The target was a xylose isomerase-like TIM barrel domain-containing protein from Alphaproteobacteria. Its site was a largely helical surface, with a patch of small nonpolar side chains bordered by charged residues and a short loop.

Target sequence: MSSTVNSYMMPFSNVAHLSLTDKFRATQLAGFEELSLMPRDVERLIEGGKPASDIIAEAADHGVRITRLDPLNTWPRVWRPDNMDEAYIATVNTPPDQFFRLTDALGCTHASLNATFPLNAMSTDEITEHYAAICARAAVHGLKCDLEFIPLWGVPTLEMAWNIVRDSGASNGGLVFDVWHFVRGGSDIGLLKTIPGDMIHCVQVNDGPLALPKGVTIKDNCYDRQFPGDGEFPNAEILRILADTGGLNQVGPEVFSPTLTSMSVEAVARKSAESTRNMLLAAGLAV

Starting sequence of the 91-residue minibinder: AGIEDYSPSEVNQQLRVAFRFLFRRAEHVDDLGEIWRTLRRVMGLVWEGISEEDLRRRFRRYMRLLPAYRRVRATGLLDPDEAADAVLDAD

Predicted starting complex, target first:
């Protein structure tokens, strides 16, 4: 009777082309109660004269809570990727204290942490020190720091991210689990069964072909994802495992794709809701 | 933000998270210099511009608690997080 999912979240990726009001409308129409936003987008709204209290009130009028800012990348001293351009850097370089001012202002409970430094730029021990430290800094902001493994960068696999989070001992630590990063990084599905579900704070579903298309780099494919059910990723098996461990938190489809810029509010909402819920149903789970 | 930007209650909250990590890192380390250098690095990441006096104060507290953490761990009854919490709660 009750849903297996603890909450649904609209990821910022799906609504980036929409006005703030239409981001809330799409979230509401999808039947999702949570929304993630990029810190630089929130900052631009506030600098443009929109008080944070107005943002909260408008979200609440649509039944939406802004619970997550995504991403915080500047938590290690050496954070800059060597495989992204300056336009990308400018969108994701919010310093930690500014990030915390934004999460305080909006009442966010979660941050998505990417490990954007190059592979092998730091040892796992060094990364764990920086992660433990940012968790300690964030503790007074009521903020959980959710590490996302991403195969393009310095923490490419579920195993590595889990080792860092576990070994930090941080009471406010956790993981973001994204199916695309899991598949493309070759992460171990057997390991997923061993991770306590309450350490998986956000689940991002999506899809694609198992083999990268000929001539397409992994980086380019990261920004050309399909909605759950349109491809070959093992979403149903993953969702069943997460249901068993209790990890279906902040569930939603993170679909970076050029096709989104032409989608209406109604189309984004419908596709986001249906693709996610149909995949849960295919997994035999209550929606 | 520096340590002086927080209330004593807030500093203690941040310190508990940092100490949980530092205890598990130092559980089997005999070199006191290594323990000091690790604590110095981590505290410097938590609070910008932390003074040498504040670092030494945190180190003195940490070194009072570390033997108790190790004793609790040696019982085999509590995992590192449980052990850290037990020691910190008793302080």
């Amino acid at each position: 009777m009750s849903s297996t999912v603890n909450s649904y979240m609209m990821p910022f990726s799906n609504v980036a082309h929409l006005s703030l009001t239409d981001k809330f409308r799409a979230t509401q129409l999808a039947g999702f109660e949570e929304l993630s936003l990029m810190p630089r987008d929130v900052e631009r709204l506030i600098e443009g004269g929109k008080p944070a209290s107005d943002i909260i009130a408008e979200a609440a009028d649509h039944g939406v809570r802004i619970t997550r800012l995504d991403p915080l990348n500047t938590w290690p001293r050496v954070w800059r990727p060597d495989n992204m351009d300056e336009a990308y850097i400018a969108t994701v370089n919010t310093p930690p204290d500014q990030f915390f001012r934004l999460t305080d202002a909006l009442g966010c409970t979660h941050a998505s942490l990417n490990a954007t430094f190059p592979l092998n730029a730091m040892s796992t021990d060094e990364i764990t020190e920086h992660y433990a430290a940012i968790c300690a800094r964030a503790a007074v902001h009521g903020l959980k720091c959710d590490l996302e493994f991403i195969p393009l960068w310095g923490v490419p696999t579920l195993e590595m991210a889990w080792n860092i989070v576990r070994d930090s001992g941080a009471s406010n630590g956790g993981l973001v689990f994204d199916v695309w990063h899991f598949v493309r990084g070759g992460s171990d599905i057997g390991l997923l069964k061993t991770i306590p579900g309450d350490m998986i704070h956000c689940v991002q579903v999506n899809d694609g072909p198992l083999a990268l298309p000929k001539g397409v780099t992994i980086k380019d494919n990261c920004y050309d994802r399909q909605f759950p059910g349109d491809g070959e990723f093992p979403n149903a098996e993953i969702l069943r495992i997460l249901a068993d461990t209790g990890g279906l938190n902040q569930v939603g489809p993170e679909v970076f794709s050029p096709t989104l810029t032409s989608m209406s509010v109604e189309a984004v909402a419908r596709k986001s809701a249906e693709s996610t819920r149909n995949m849960l149903l295919a997994a035999g789970l209550a929606v | 933000a520096g340590i002086e930007d927080y209330s004593p209650s807030e500093v203690n909250q941040q310190l508990r998270v940092a100490f949980r990590f530092l205890f598990r890192r130092a559980e089997h380390v005999d070199d006191l210099g290594e323990i000091w250098r690790t604590l110095r690095r981590v505290m410097g990441l938590v609070w910008e511009g932390i003074s040498e006096e504040d670092l030494r104060r945190r180190f003195r507290r940490y070194m009072r608690l570390l033997p108790a953490y190790r004793r609790v761990r040696a019982t085999g009854l509590l995992d590192p997080d449980e052990a850290a919490d037990a020691v910190l709660d008793a302080d």

The binder's first helix lay across target A132, C135, A136, A139 and V140, reaching acidic D125 and E129 and the loop around G169. Its second helix met target E129, H130 and A133. All structures and effects described here came from computation, and none from experiment. Each variant was compared with the reference, the best design up to that point, and every change was made in the binder.

The first variant was Q14→E + F21→I. Q14 had rested on target A136 and V140 and hydrogen-bonded to the backbone of R137, while F21 had lain against target T128, E129, A132 and S168. Predicted binding was greatly reduced. The binder shifted to another pose, in which neither new residue kept a steady contact. Isoleucine may have been too small to replace the ring, or glutamate ill suited to a nonpolar patch.

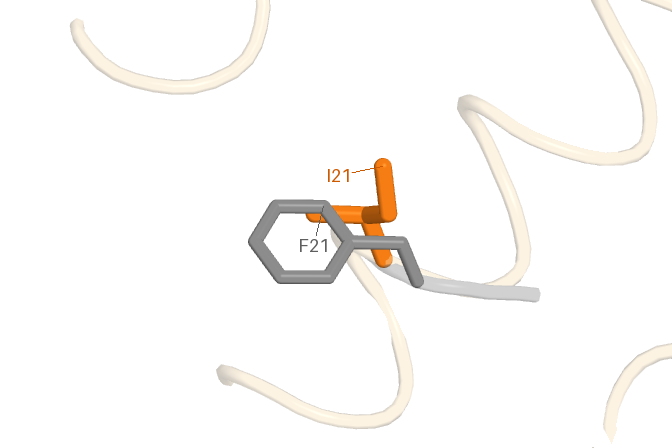
F21→I in an overlay, with the old side chain gray and the new one orange; target residues, blue in these close-ups, lie too far away to be drawn. Each close-up shows one of several predicted models, with close polar atoms joined by dashes; the description keeps to bonds found in a majority of the models.

Next came R24→M + L45→E + V46→T + D81→G. On the target, R24 had hydrogen-bonded to the D167 backbone, L45 had covered H130 and A133, V46 had met A133, A136 and R137, and D81 had grazed G169. This variant ranked lower. The pose changed, and all four positions lost steady contact. Making two nonpolar residues of the second helix polar plausibly loosened its fit over target A133.

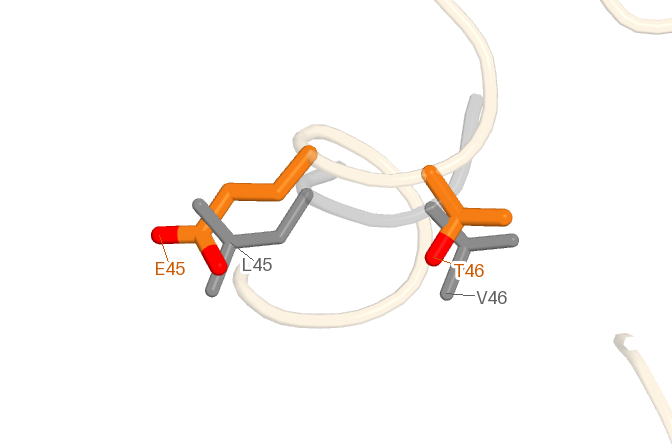
L45→E and V46→T in an overlay, with no target residue near enough to draw.

In E10→F + Q14→W + R20→E + L45→Y, the replaced residues included E10, which touched target V140, and R20, which hydrogen-bonded to the target's G169 backbone and leaned on S171. Q14 and L45 had lain over target A136 and A133, respectively. The set was predicted to be very harmful, and no reliable pose emerged. Three bulky rings may have crowded the surface, while glutamate could not donate the hydrogen bond that arginine had.

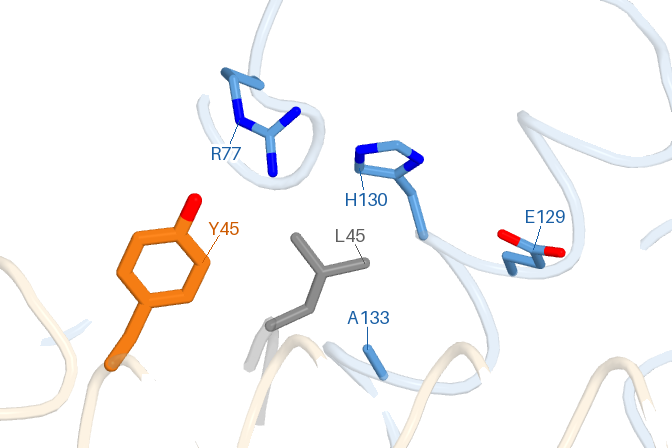
L45→Y superimposed beside target R77, E129, H130 and A133.

E10→L + Q14→W + F21→Y + R25→K altered the contacts with target V140, A136 and A132, along with R25, which had formed a salt bridge to target E129 and a hydrogen bond to the D125 backbone. Predicted affinity decreased sharply. The binder lay differently, with none of the new side chains steadily engaged. Tyrosine and lysine were conservative replacements, but their effects could not be separated from those of the large tryptophan or the leucine.

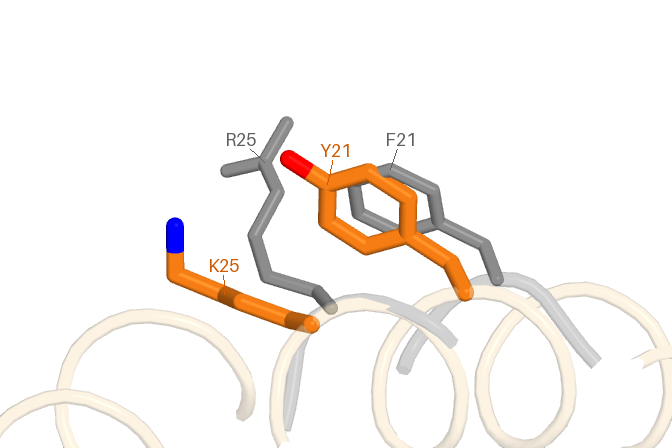
F21→Y and R25→K in an overlay, with no target residue in drawing range.

N12→D + M63→R involved residues of the first and third helices that had no steady contact with the target. Predicted binding was improved, and the variant became the reference. Neither new residue engaged the target, and binder Q14 and E48 lost their hydrogen bond and salt bridge, respectively, to target R137. The contacts did not explain the gain.

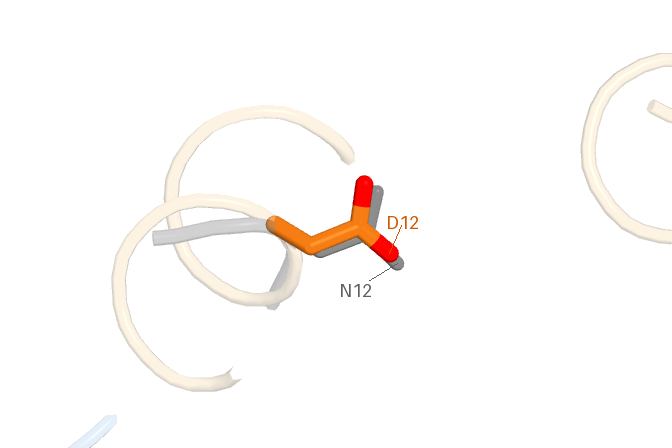
N12→D, with no target residue close enough to show.

V17→P + A90→S paired a residue seated on target C135, A136 and A170 with one outside the interface. The variant ranked far lower and had no dependable pose. Proline lacks the backbone NH needed for helical hydrogen bonding, so it probably distorted the first helix in the middle of its contact face.

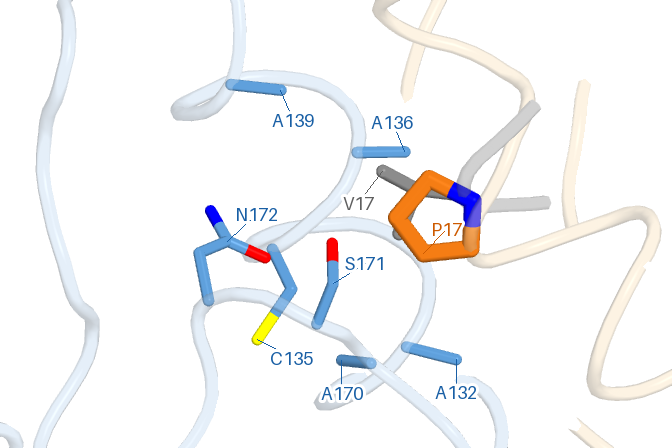
V17→P superimposed near target C135, A136 and A170.

Q14→L + F21→R replaced the glutamine on target A136 and V140 and the ring over target A132. The pair was predicted to be severely harmful, leaving the binder's placement uncertain. Leucine was a chemically reasonable partner for the nonpolar patch, so suspicion fell more on the exchange of a flat hydrophobic ring for a flexible, charged chain.

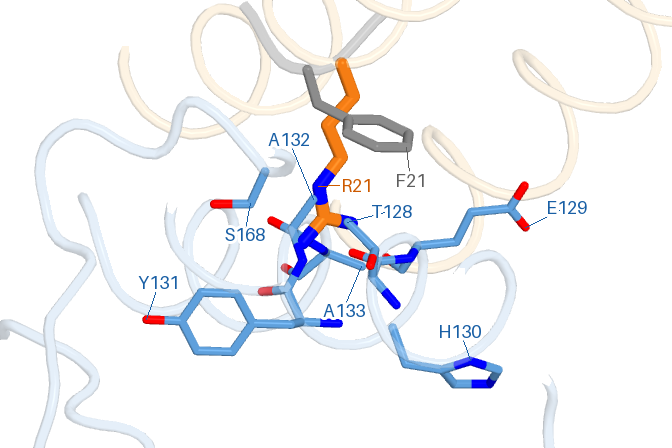
F21→R superimposed near target T128, E129, A132 and S168.

R20→Q + E48→D shortened two side chains. R20 had reached target G169 and S171, and E48 had sat near the like charge of target D97. Predicted binding was much reduced, and no pose could be assigned with confidence. Glutamine can donate hydrogen bonds, but it may have lacked the reach to make this one to the target's loop.

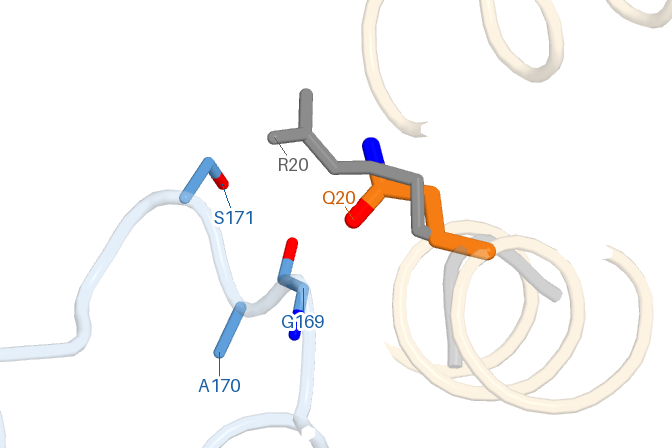
R20→Q superimposed beside target G169, A170 and S171.

R25→V + R41→F replaced two arginines that each formed a salt bridge with target E129; R25 had also bonded to the target's D125 backbone. Predicted affinity decreased steeply, with no trustworthy pose. The likely cost was that an acidic part of the target now faced hydrophobic groups unable to offset its charge.

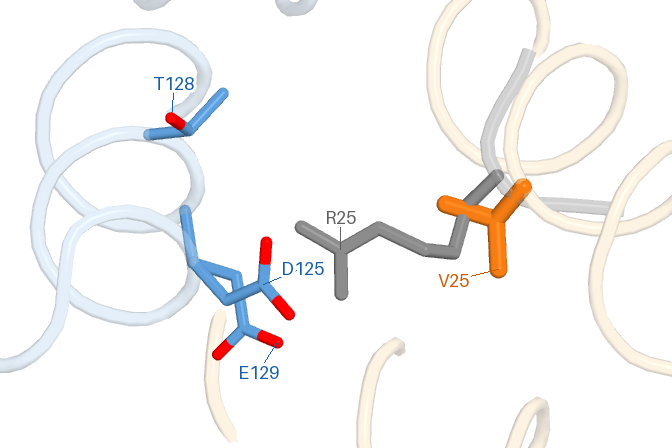
R25→V superimposed beside target D125, T128 and E129.

The variant V17→E + R24→M + R25→H + L45→F spanned both contact helices. V17 had sat on target C135 and A136, R25 had paired with target E129, and L45 had covered target H130 and A133. In this reference, R24 touched target D167 and bonded to the R166 backbone. The variant ranked much lower and lacked a convincing pose. A carboxylate on the nonpolar patch and less positive charge near the target's acids were both plausible causes.

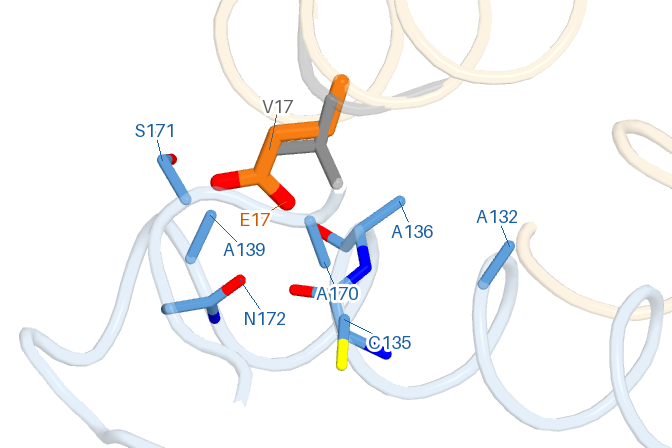
V17→E superimposed near target A132, C135, A136 and A170.

Of the residues replaced in Q14→M + R37→E + P67→R + A84→S, only Q14 had steadily touched the target, at A136 and V140. The combination was predicted to be helpful, and all four changes passed into the new reference. M14 kept those contacts and also packed against target R137, while the other three stayed clear of the interface. Binder R25 gained a salt bridge to target D125, and binder R24 moved from target R166 and D167 to G169. Flexible, nonpolar methionine may have fitted the shallow patch well, although its contribution was not isolated.

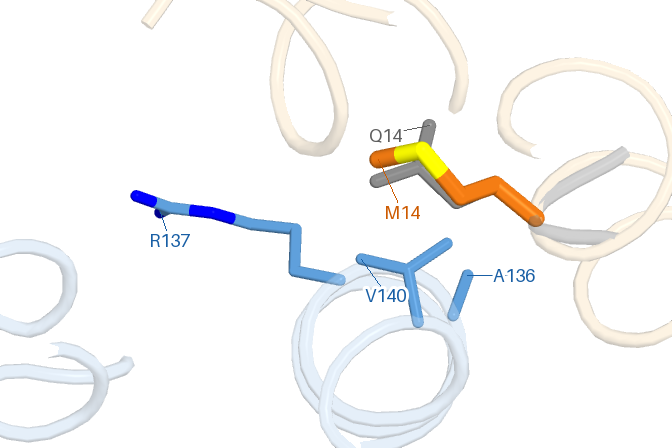
Q14→M with target A136, R137 and V140.

R20→T + R25→E replaced the hydrogen-bond donor to target G169 and the arginine now paired with both target D125 and E129. Predicted binding was strongly reduced. T20 still touched G169 but made no hydrogen bond, and E25 had no steady partner. Threonine was probably too short, and glutamate was probably repelled by the two acids. New contacts from binder R24 to target R166 and from binder L45 to target E129 did not compensate.

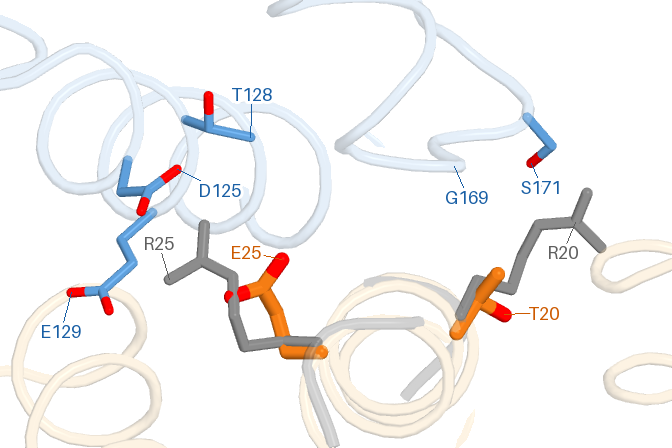
R20→T and R25→E with target D125, T128, E129, G169 and S171.

In A1→Y + A18→G + R20→N + F21→L, the backbone of A1 had bonded to target D97, and A18 had brushed target A136. R20 had held the target's G169 loop, and F21 had stretched from target T128 to S168. Predicted affinity decreased greatly. Y1 lay against target H141 instead, G18 made no steady contact, and N20 touched G169 without a hydrogen bond. L21 retained target E129, A132 and S168 but missed T128. The shorter side chains apparently covered the site less fully, and glycine may have weakened the helix.

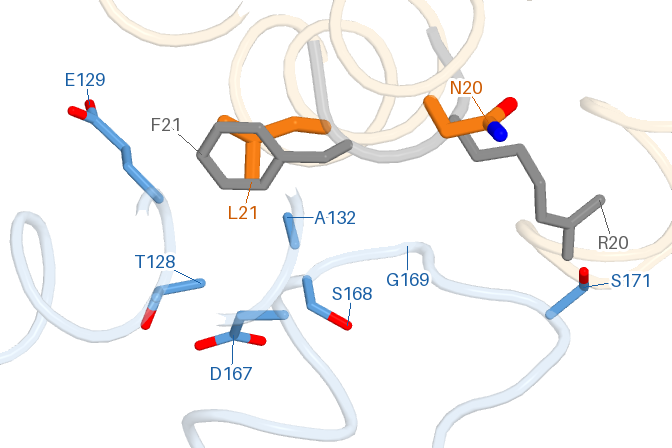
F21→L and R20→N with target T128, E129, A132, S168, G169 and S171.

Q13→A + M14→A + V17→I + F21→E ran along the first helix. Q13 had touched target A139 and V140 and bonded to the A139 backbone; M14, V17 and F21 had covered the target from V140 back to T128. These changes were predicted to be highly harmful, and the pose was unresolved. The alanines removed packing surface, and a glutamate at position 21 would have faced the like charge of target E129.

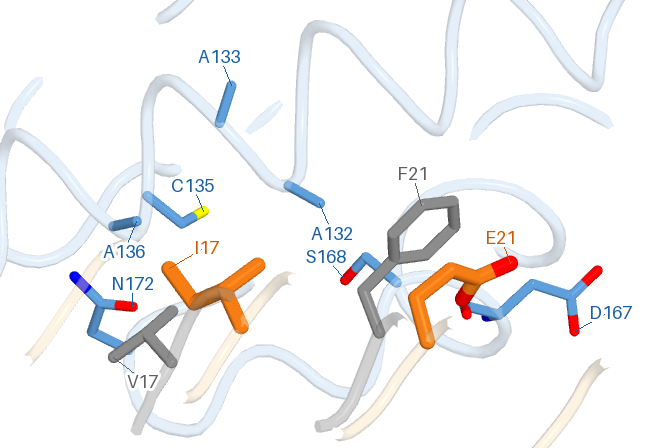
V17→I and F21→E superimposed near target A132, C135, A136 and S168.

R41→S + L45→E replaced the second helix's salt bridge to target E129 and its leucine on target H130 and A133. The variant ranked lower. S41 hydrogen-bonded to E129, and E45 kept the leucine's partners while adding a hydrogen bond to H130. Binder V46 gained contact with target R137 as binder M14 lost it, and binder R25 lost its salt bridges. The new hydrogen bonds seemed a poor exchange for the lost charge pairing.

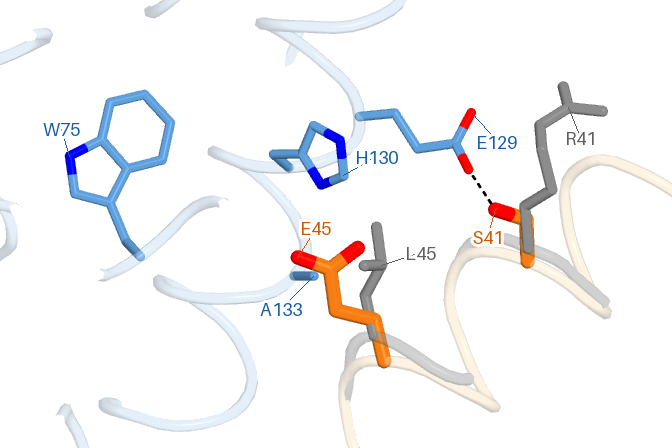
L45→E and R41→S with target W75, E129, H130 and A133.

V17→L + R24→F + R25→D + L45→V altered residues that had met target C135, G169, D125 and H130, respectively. Predicted binding was heavily reduced, and no credible pose remained. Aspartate beside target D125 and E129 was the most evident mismatch, though the altered nonpolar shapes at positions 17 and 45 may have added to it.

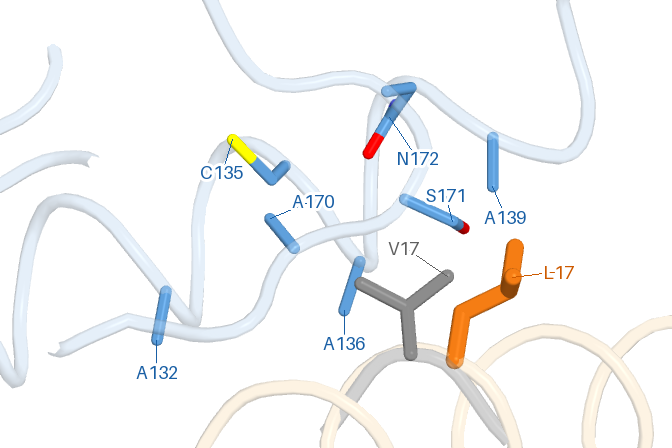
V17→L superimposed near target C135, A136, A139 and A170.

In E10→Q + D12→N + A26→F + G33→D, only E10 had been a steady contact, lying on target V140. Predicted binding was essentially unchanged, and the reference was retained. Q10 touched V140 in the same way, suggesting that this contact did not require a charge, and the other three made no steady contact. Binder R25 let go of target D125, while binder R24 gained a hydrogen bond to the target's R166 backbone. Position 12 had reverted without evident cost, so its aspartate appeared dispensable in this setting.

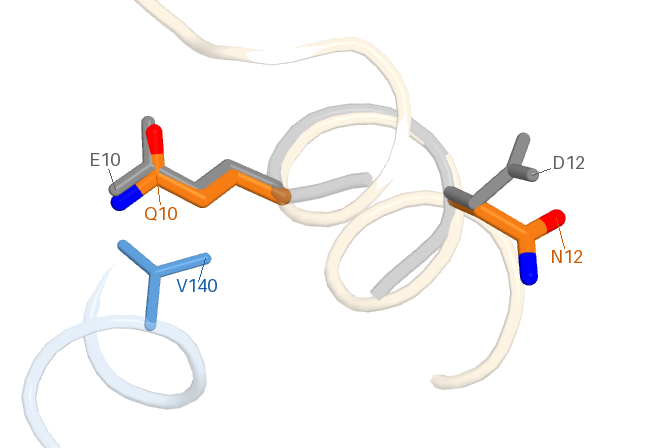
E10→Q and D12→N, with target V140.

The best design overall therefore carried N12→D + Q14→M + R37→E + M63→R + P67→R + A84→S. It ranked far higher than the start and had a confidently predicted interface, where M14 was the only changed residue in steady contact.

Final sequence: AGIEDYSPSEVDQMLRVAFRFLFRRAEHVDDLGEIWETLRRVMGLVWEGISEEDLRRRFRRYRRLLRAYRRVRATGLLDPDEASDAVLDAD

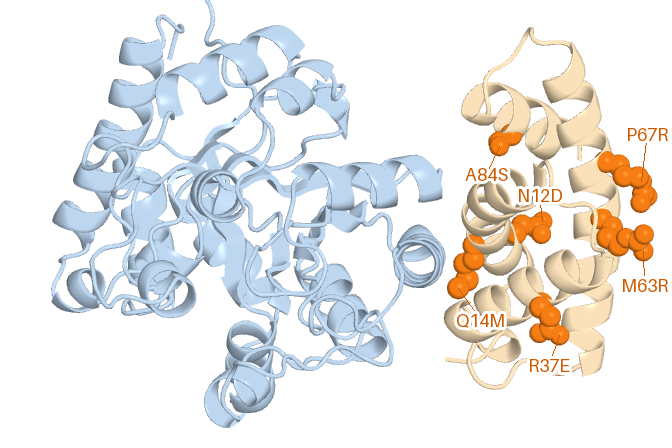
The final complex, with the target pale blue, the binder pale orange and the side chains that differ from the start as orange spheres.

The predictions favored a binder with a closely fitted nonpolar strip: methionine at 14 over target A136, R137 and V140, valine at 17 over target C135 and A170, and phenylalanine at 21 over target A132. Binder L45 and V46 extended this cover across target A133. Around the strip, they favored arginines at 25 and 41 for the target's acidic D125 and E129, and hydrogen-bond donors for its backbone, with R20 reaching G169 and Q13 reaching A139. Position 10 accepted glutamate or glutamine.

Every variant that replaced binder V17, R20, F21 or R25 ranked far lower, although each carried other changes too. The predictions argued chiefly against acidic side chains facing target D125 and E129, shorter residues at 20 and 21, several bulky rings added at once, and proline within the first helix.